# Mutations in a nanobody directed at an ASCH domain-containing protein

The target is an ASCH domain-containing protein from Cyanophyceae.

Target sequence: MVASNFKKQFAPLIESGQKQQTIRAPRKNRHAIAGETIQIYTGMRTKACTKLIAPDPLCVASLKIKIDGSEVSIEGVFLNELERQRLAIADGFDSYDKLASFFEPRMPFEGVLIAWGEWGPYWTAF

Starting nanobody, numbered sequentially along the chain: EVQLVESGGGVVQPGGSLRLSCVASRIISRLIVMAWYRQTPGNQRDWLATIYYSGRADYADSVKGRFTVSRDNAKNTVYLQMNSLRPEDTALYYCRDEYNGYWGQGTLVTVSS

Modelled complex:
Amino acid sequence: MVASNFKKQFAPLIESGQKQQTIRAPRKNRHAIAGETIQIYTGMRTKACTKLIAPDPLCVASLKIKIDGSEVSIEGVFLNELERQRLAIADGFDSYDKLASFFEPRMPFEGVLIAWGEWGPYWTAF
Amino acid sequence: EVQLVESGGGVVQPGGSLRLSCVASRIISRLIVMAWYRQTPGNQRDWLATIYYSGRADYADSVKGRFTVSRDNAKNTVYLQMNSLRPEDTALYYCRDEYNGYWGQGTLVTVSS
């Protein structure tokens, strides 16, 4: 139902199931919500377009996320240092510093974390 | 370890109602996104509803209007109110902490005359 395009560098992580989430800016056309299937591609709108997951996975969560420097909140809940690190690894980065660098030109960032499949970044209770 | 415990399952006649509870361990201090699923023997788990920290919720078309998910943050608990139950609602019902990736053990609901 909702299609999402990914940079080629994330394709192996998505195909292996290591990456089961993405962080996107808001759009006029809404992002996937829980209960909808997600069509996941690399190279969308090109001759190299490739579907990365079949069958199309179920969106299990669509979470409001804010990122500003070392401050991250999900659904209004602020993450500690360990949780930020786990978020980054789940999103396909080596560390939170790498994720933060990726988003730095767009900070303060407000958007949506979209999750699918057997998603669970294993956040410990505080 | 994170632990979720469902309760409230049982036997009910068609048209009846049940209220399921999912109590999370104190280790899970915040239920950021929680969901209900159900499963019949030999089938994959079917997603039913998702509830977010704010209380906003999403529902599968098959249960929209009949099932309501709610939460009590003070009790670290999520509920599934099931009304107008039908024989095809017979299943093992699971809650899941979608954010942490944990499943409960399930509670059995049987809708039979």

All structures and outcomes described here are computational predictions for the binding interface, not measurements.

## S54E and Y99G

In the starting binder, Ser54 in CDR2 grazes target Glu75, and Tyr99 in CDR3 rests against target Trp119 and Trp123. Once S54E and Y99G are in the sequence, predicted affinity is lower. The candidate cannot be placed reliably on the target. Lost aromatic packing or repulsion from Glu75 could be responsible.

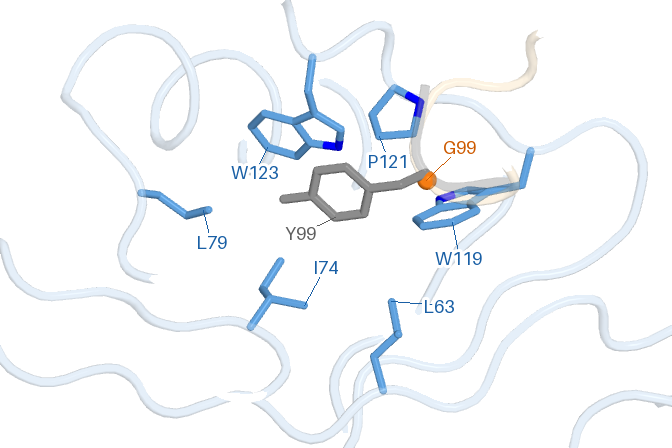
Y99G overlaid on the parent pose, with the old side chain gray, the new residue orange and target residues, including Trp119 and Trp123, blue. Dashes in these pictures mark polar contacts in a single prediction; the description keeps to bonds found in a majority of the models.

## E98P

Glu98 in CDR3 lies against target Trp119. The E98P variant is predicted to bind more tightly than the parent sequence, and replaces it. Pro98 keeps that contact and adds target Val60, while binder Arg96 gains contacts with Val60 and the target Gly117 backbone. A compact, uncharged ring probably suits this nonpolar patch better than a carboxylate.

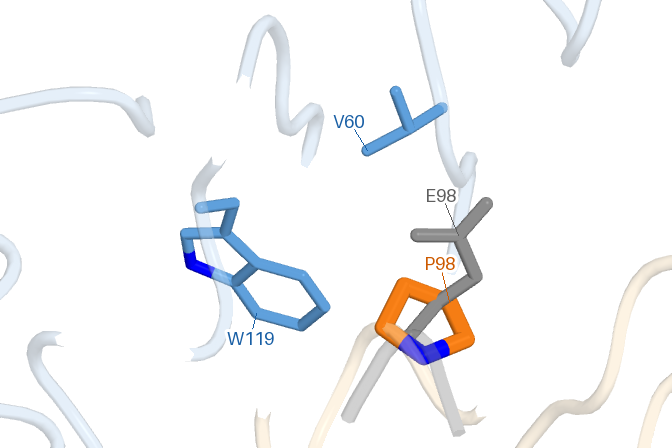
E98P beside target Val60 and Trp119.

## Y99D

Binder Tyr99 now touches target Ile74, Trp119 and Trp123. With Y99D applied, modelled binding is reduced. Asp99 hydrogen-bonds to target Tyr122, Trp123 and Thr124, but leaves Ile74 and Trp119, and binder Arg96 loses its recent gains. The polar bonds apparently cannot replace hydrophobic packing.

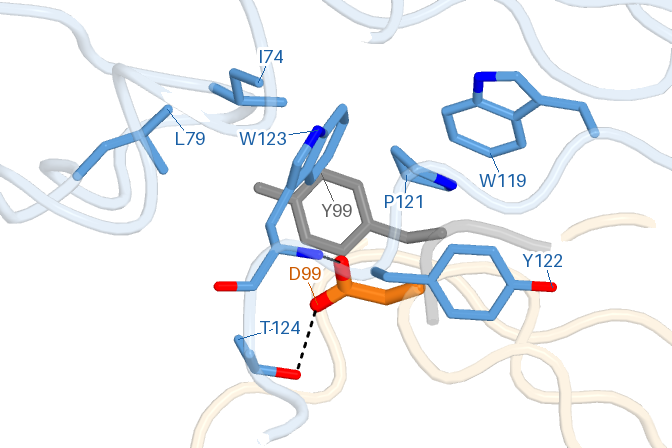
Y99D with target Ile74, Trp119, Tyr122, Trp123 and Thr124.

## R30Q

Arg30 in CDR1 lies on target Val77, hydrogen-bonds to the Phe78 backbone and forms a salt bridge with Glu83. The sequence containing R30Q is expected to bind more loosely. Gln30 only brushes Val77, and the binder shifts. Glutamine probably lacks the reach and charge to anchor the loop here.

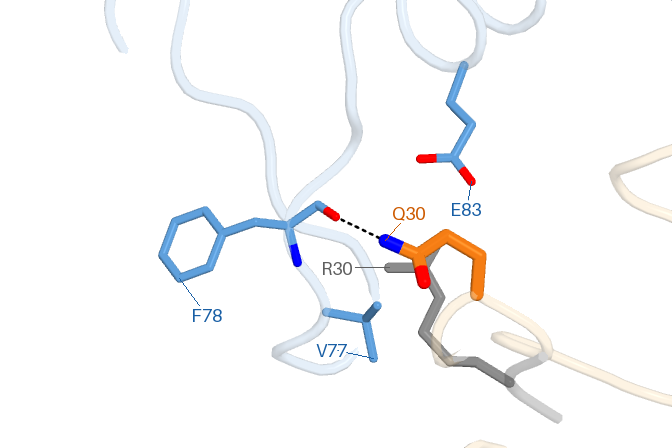
R30Q near target Val77, Phe78 and Glu83.

## R30Y and R56E

This candidate replaces both Arg30, the partner of target Glu83, and Arg56 in CDR2, which pairs with target Glu75, bonds to the Ser62 backbone and touches Lys64. Once R30Y and R56E are present, computed affinity is far lower. No dependable pose emerges. Removing both salt bridges and putting an acid near Glu75 is a plausible cause, though the mutations' shares cannot be separated.

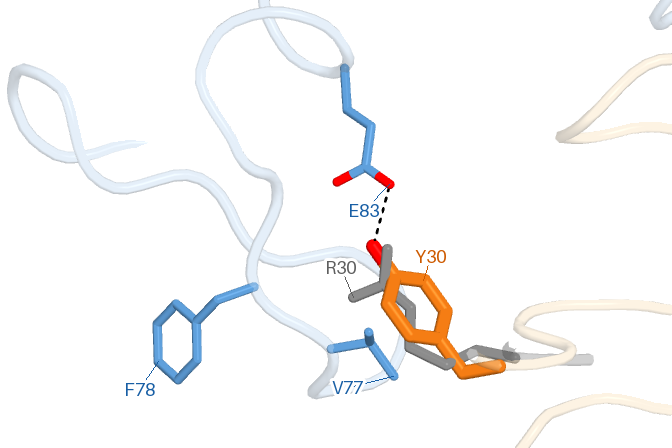
R30Y with target Val77, Phe78 and Glu83.

## Y53A

Tyr53 in CDR2 covers target Val77. The Y53A variant is predicted to bind less tightly than the parent sequence. Ala53 loses Val77 and scarcely reaches target Glu75, suggesting that this position needs a longer side chain.

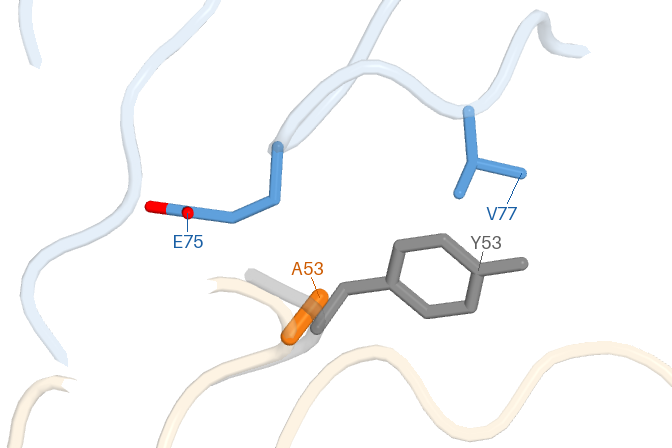
Y53A beside target Glu75 and Val77.

## R56L

Here binder Arg56, which contacts target Ser62, Lys64 and Glu75, changes alone. With R56L applied, modelled binding is greatly reduced. Leu56 finds no lasting partner, and the binder moves, losing the contact between its Thr50 and target Ala34. A hydrocarbon side chain presumably offers little beside the acidic Glu75.

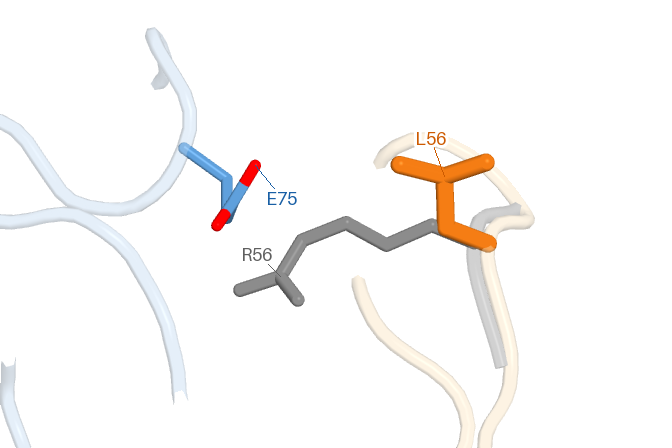
R56L near target Glu75, with the parent overlaid on the new pose.

## I32P

Ile32 in CDR1 sits against target Glu75 and Val77. The sequence containing I32P is computed to bind more loosely. Pro32 keeps Val77 and exchanges Glu75 for target Ile74, while binder Arg30 slips off Val77. Other contacts are both gained and lost, leaving no clear explanation, although proline may constrain the loop unfavorably.

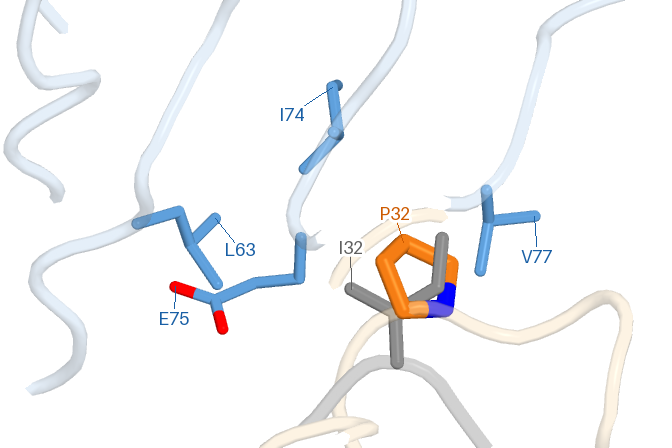
I32P among target Leu63, Ile74, Glu75 and Val77.

## Y52W and P98F

Tyr52 in CDR2 bonds to the target Ser62 backbone and touches Leu63 and Glu75; binder Pro98 meets target Val60 and Trp119. Once Y52W and P98F are introduced, predicted affinity is much lower. The binding geometry is uncertain. Both replacements are larger, so crowding at either site is possible.

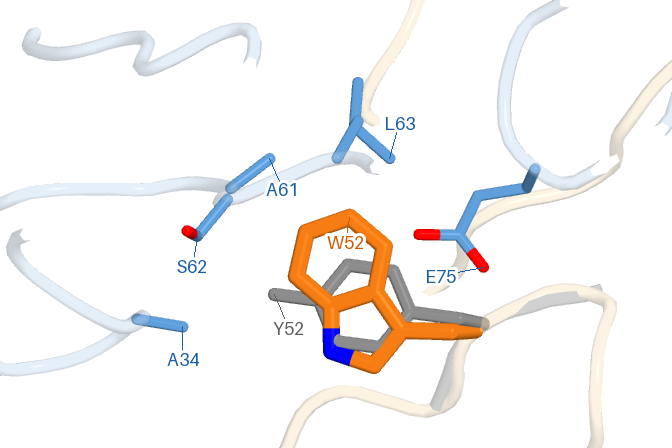
Y52W overlaid on the parent pose, near target Ser62, Leu63 and Glu75.

## D58I

Asp58 in CDR2 contacts target Ile33. The D58I variant is expected to bind far less tightly than the parent sequence. No convincing complex is obtained. The modest original contact does not explain so large an effect, but the position may need a small polar residue.

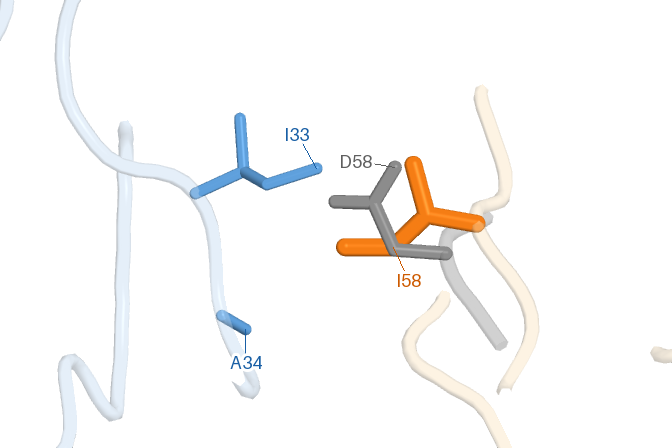
D58I beside target Ile33 and Ala34.

## Y53R and Y99F

Binder Tyr53 rests on target Val77, and binder Tyr99 on target Ile74, Trp119 and Trp123. With Y53R and Y99F applied, predicted binding is enhanced, and both join E98P in the parent sequence. Arg53 retains Val77, while Phe99 meets target Leu63 and Ile74. The pose shifts, bringing binder Val33 onto target Trp119 and framework Tyr37 into a hydrogen bond with the target Gly117 backbone.

Losing the hydroxyl may let the ring settle among aliphatic side chains, and arginine may suit the acidic surroundings of Val77. Neither mutation is tested alone, so the gain belongs to the pair.

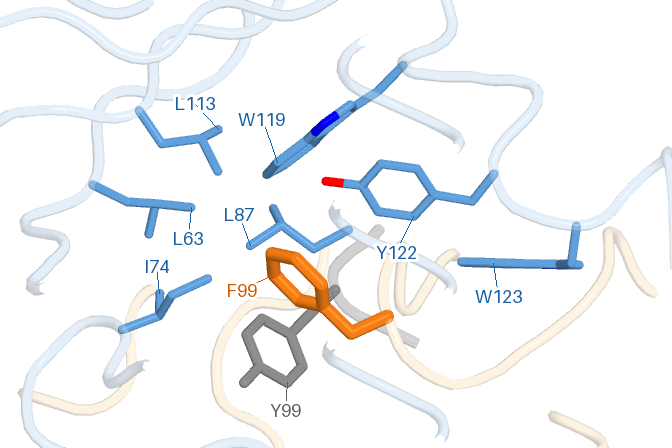
Y99F among target Leu63, Ile74, Trp119 and Trp123, with the parent overlaid on the new pose.

## R96G

Arg96 in CDR3 now hydrogen-bonds to the backbone of target Glu118 and Trp119. The sequence containing R96G is modelled as binding more loosely. Gly96 makes no persistent contact, and binder Arg56 and Trp103 lose target Glu75 and Glu118, respectively. New framework packing against target Trp123 seems insufficient to replace the arginine's hold on this loop.

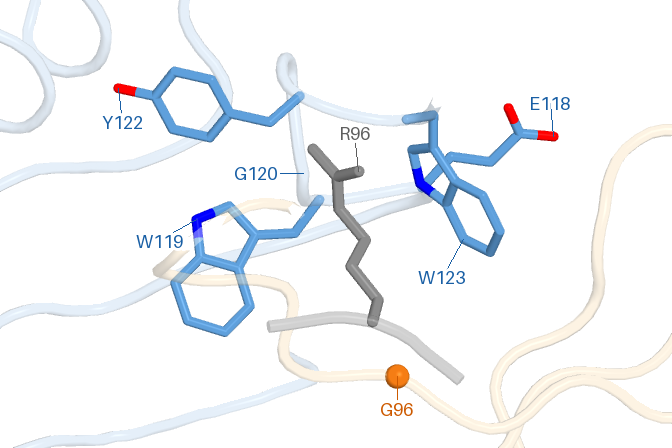
R96G with target Glu118, Trp119 and Trp123.

## R56K

In the current parent sequence, binder Arg56 forms a salt bridge with target Glu75. Once R56K is in place, computed affinity is essentially unchanged, and arginine is kept. Lys56 has no stable target contact. Given the earlier leucine result, positive charge or polarity may matter more than the bridge itself, although the two candidates have different parents.

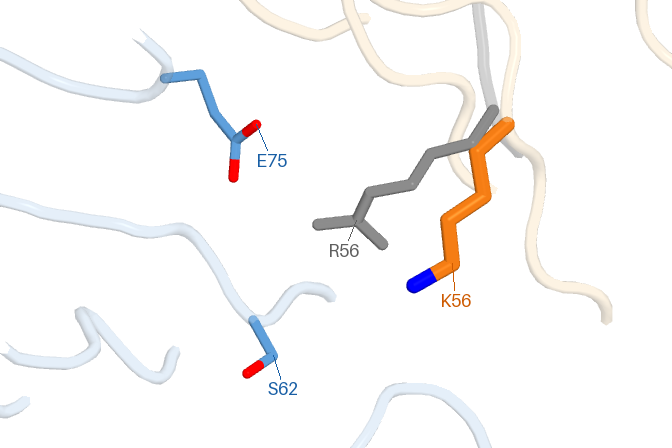
R56K near target Ser62 and Glu75.

## D58L

Binder Asp58 now lies against target Ala34. The D58L variant is predicted to bind much less tightly than the parent sequence. As with isoleucine, no reliable pose is found, which strengthens the inference that bulky hydrophobic residues are unsuitable here.

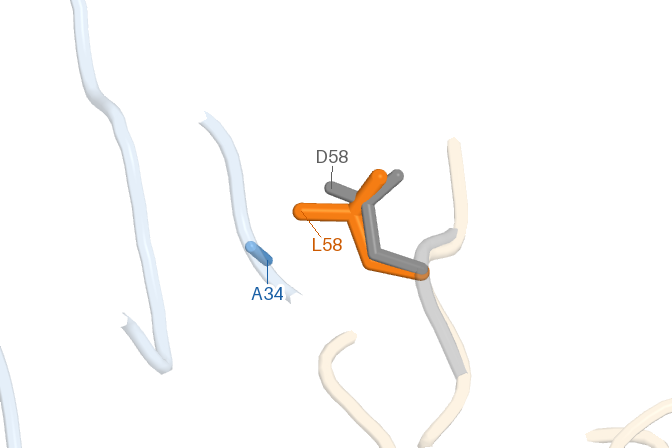
D58L overlaid on the parent pose, beside target Ala34.

## R56Y and R96V

Binder Arg56 pairs with target Glu75, and binder Arg96 holds the backbone of target Glu118 and Trp119. With R56Y and R96V applied, binding is expected to be reduced. Tyr56 has no consistent partner, and Val96 only skims Trp119. Binder Tyr37 gains a bond to the Trp119 backbone, but this apparently does not offset the loss of both arginines.

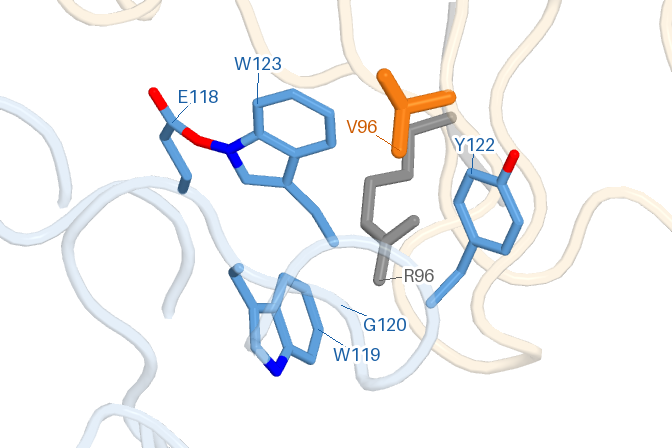
R96V with target Glu118, Trp119 and Trp123.

## N100P

Asn100 in CDR3 makes only glancing contact with target Glu83, Arg86 and Trp123. The sequence containing N100P is predicted to bind about as tightly as its parent, and is not carried forward. In a shifted pose, the backbone at Pro100 is modelled as hydrogen-bonding to that of target Trp119 and Gly120, while binder Val33 and Tyr37 lose contacts with the same loop. Gains and losses seem to cancel.

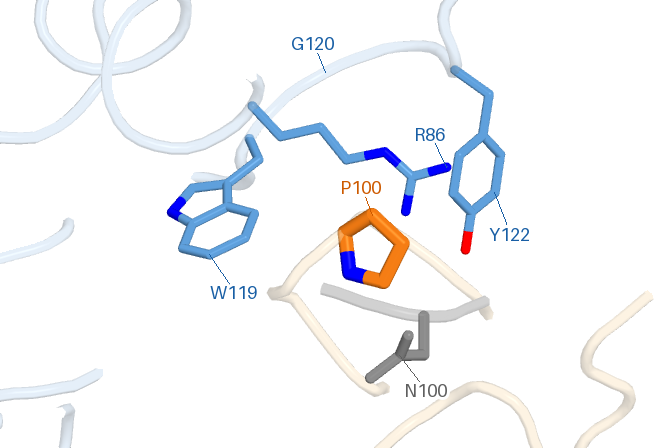
N100P near target Arg86, Trp119 and Gly120, with the parent overlaid on the new pose.

## Y52A

Binder Tyr52 touches target Ala61 and Leu63 and bonds to the Ser62 backbone. Once Y52A is in the sequence, predicted affinity is higher, and this candidate becomes the parent sequence. Ala52 contacts target Glu75, and binder Ile32, Tyr37 and Asn100 gain packing against target Glu83, Gly117 and Arg86, respectively. Removing the ring may let the rest of the interface seat more closely.

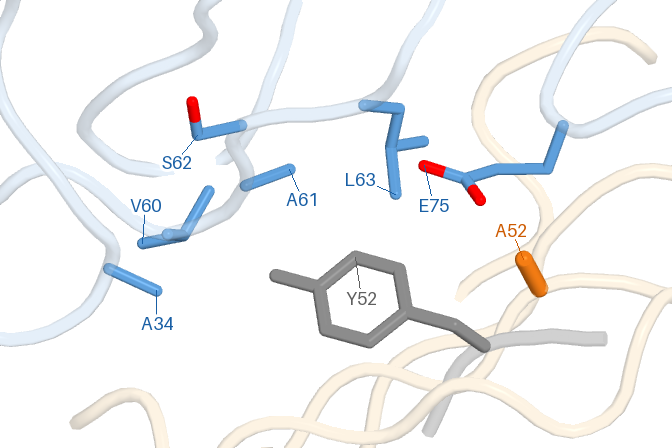
Y52A among target Ala61, Ser62, Leu63 and Glu75.

## D58N and P98M

Binder Asp58 touches target Ala34, and binder Pro98 touches target Trp119. The variant with D58N and P98M is computed to bind less tightly than the parent sequence. Both contacts survive, and Met98 adds target Val60, but binder Tyr37 loses its hold on target Gly117. Either the missing charge at 58 or the larger, more flexible residue at 98 could be the cause.

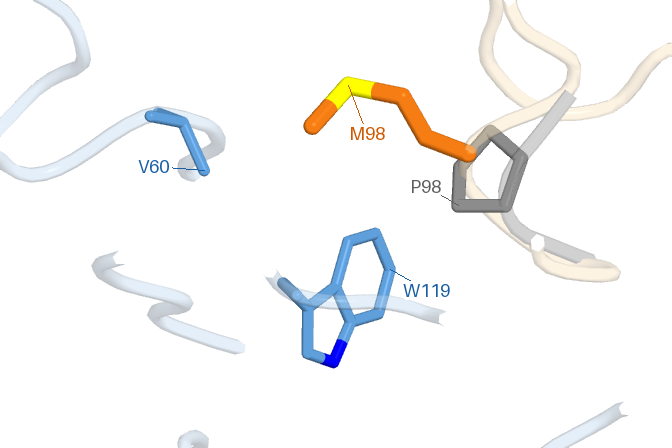
P98M beside target Val60 and Trp119, with the parent overlaid on the new pose.

## E98P, Y53R, Y99F and Y52A together

The best design carries these four mutations. Its interface is modelled with confidence, and its predicted binding is far better than that of the starting nanobody.

Final sequence: EVQLVESGGGVVQPGGSLRLSCVASRIISRLIVMAWYRQTPGNQRDWLATIARSGRADYADSVKGRFTVSRDNAKNTVYLQMNSLRPEDTALYYCRDPFNGYWGQGTLVTVSS

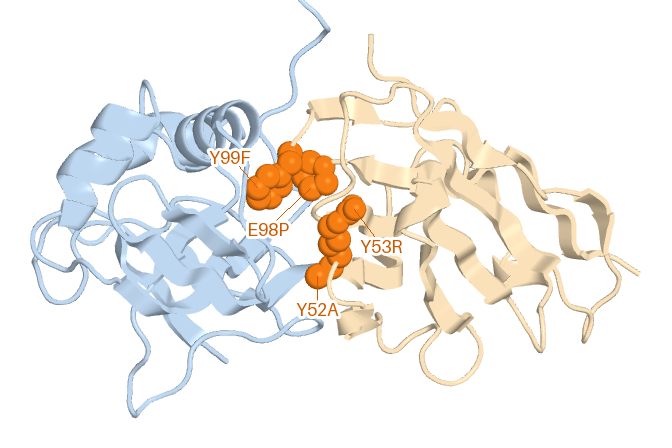
The final complex, with the target pale blue, the binder pale orange and the mutated side chains as orange spheres.

The predictions favor a binder that combines nonpolar packing with basic anchors. Binder Phe99 sits among target Ile74, Leu79, Leu87 and Leu113, with binder Ile32 sharing part of that patch, while binder Val33 and the compact Pro98 cover target Trp119. Binder Arg30 pairs with target Glu83, and binder Arg96 holds the backbone of target Glu118 and Trp119. Framework Tyr37, Arg45 and Trp103 engage the same loop, and framework Trp47 meets target Ala34, Leu58 and Val60, though none of these framework positions is tested by mutation.

In CDR2, the predictions favor a small residue at 52, a side chain long enough to reach target Val77 at 53, a positive charge at 56 and aspartate at 58. They disfavor removing the arginine at 30 or 96, proline at 32, aspartate at 99 and, most strongly among the single mutations, branched hydrophobic residues at 56 or 58.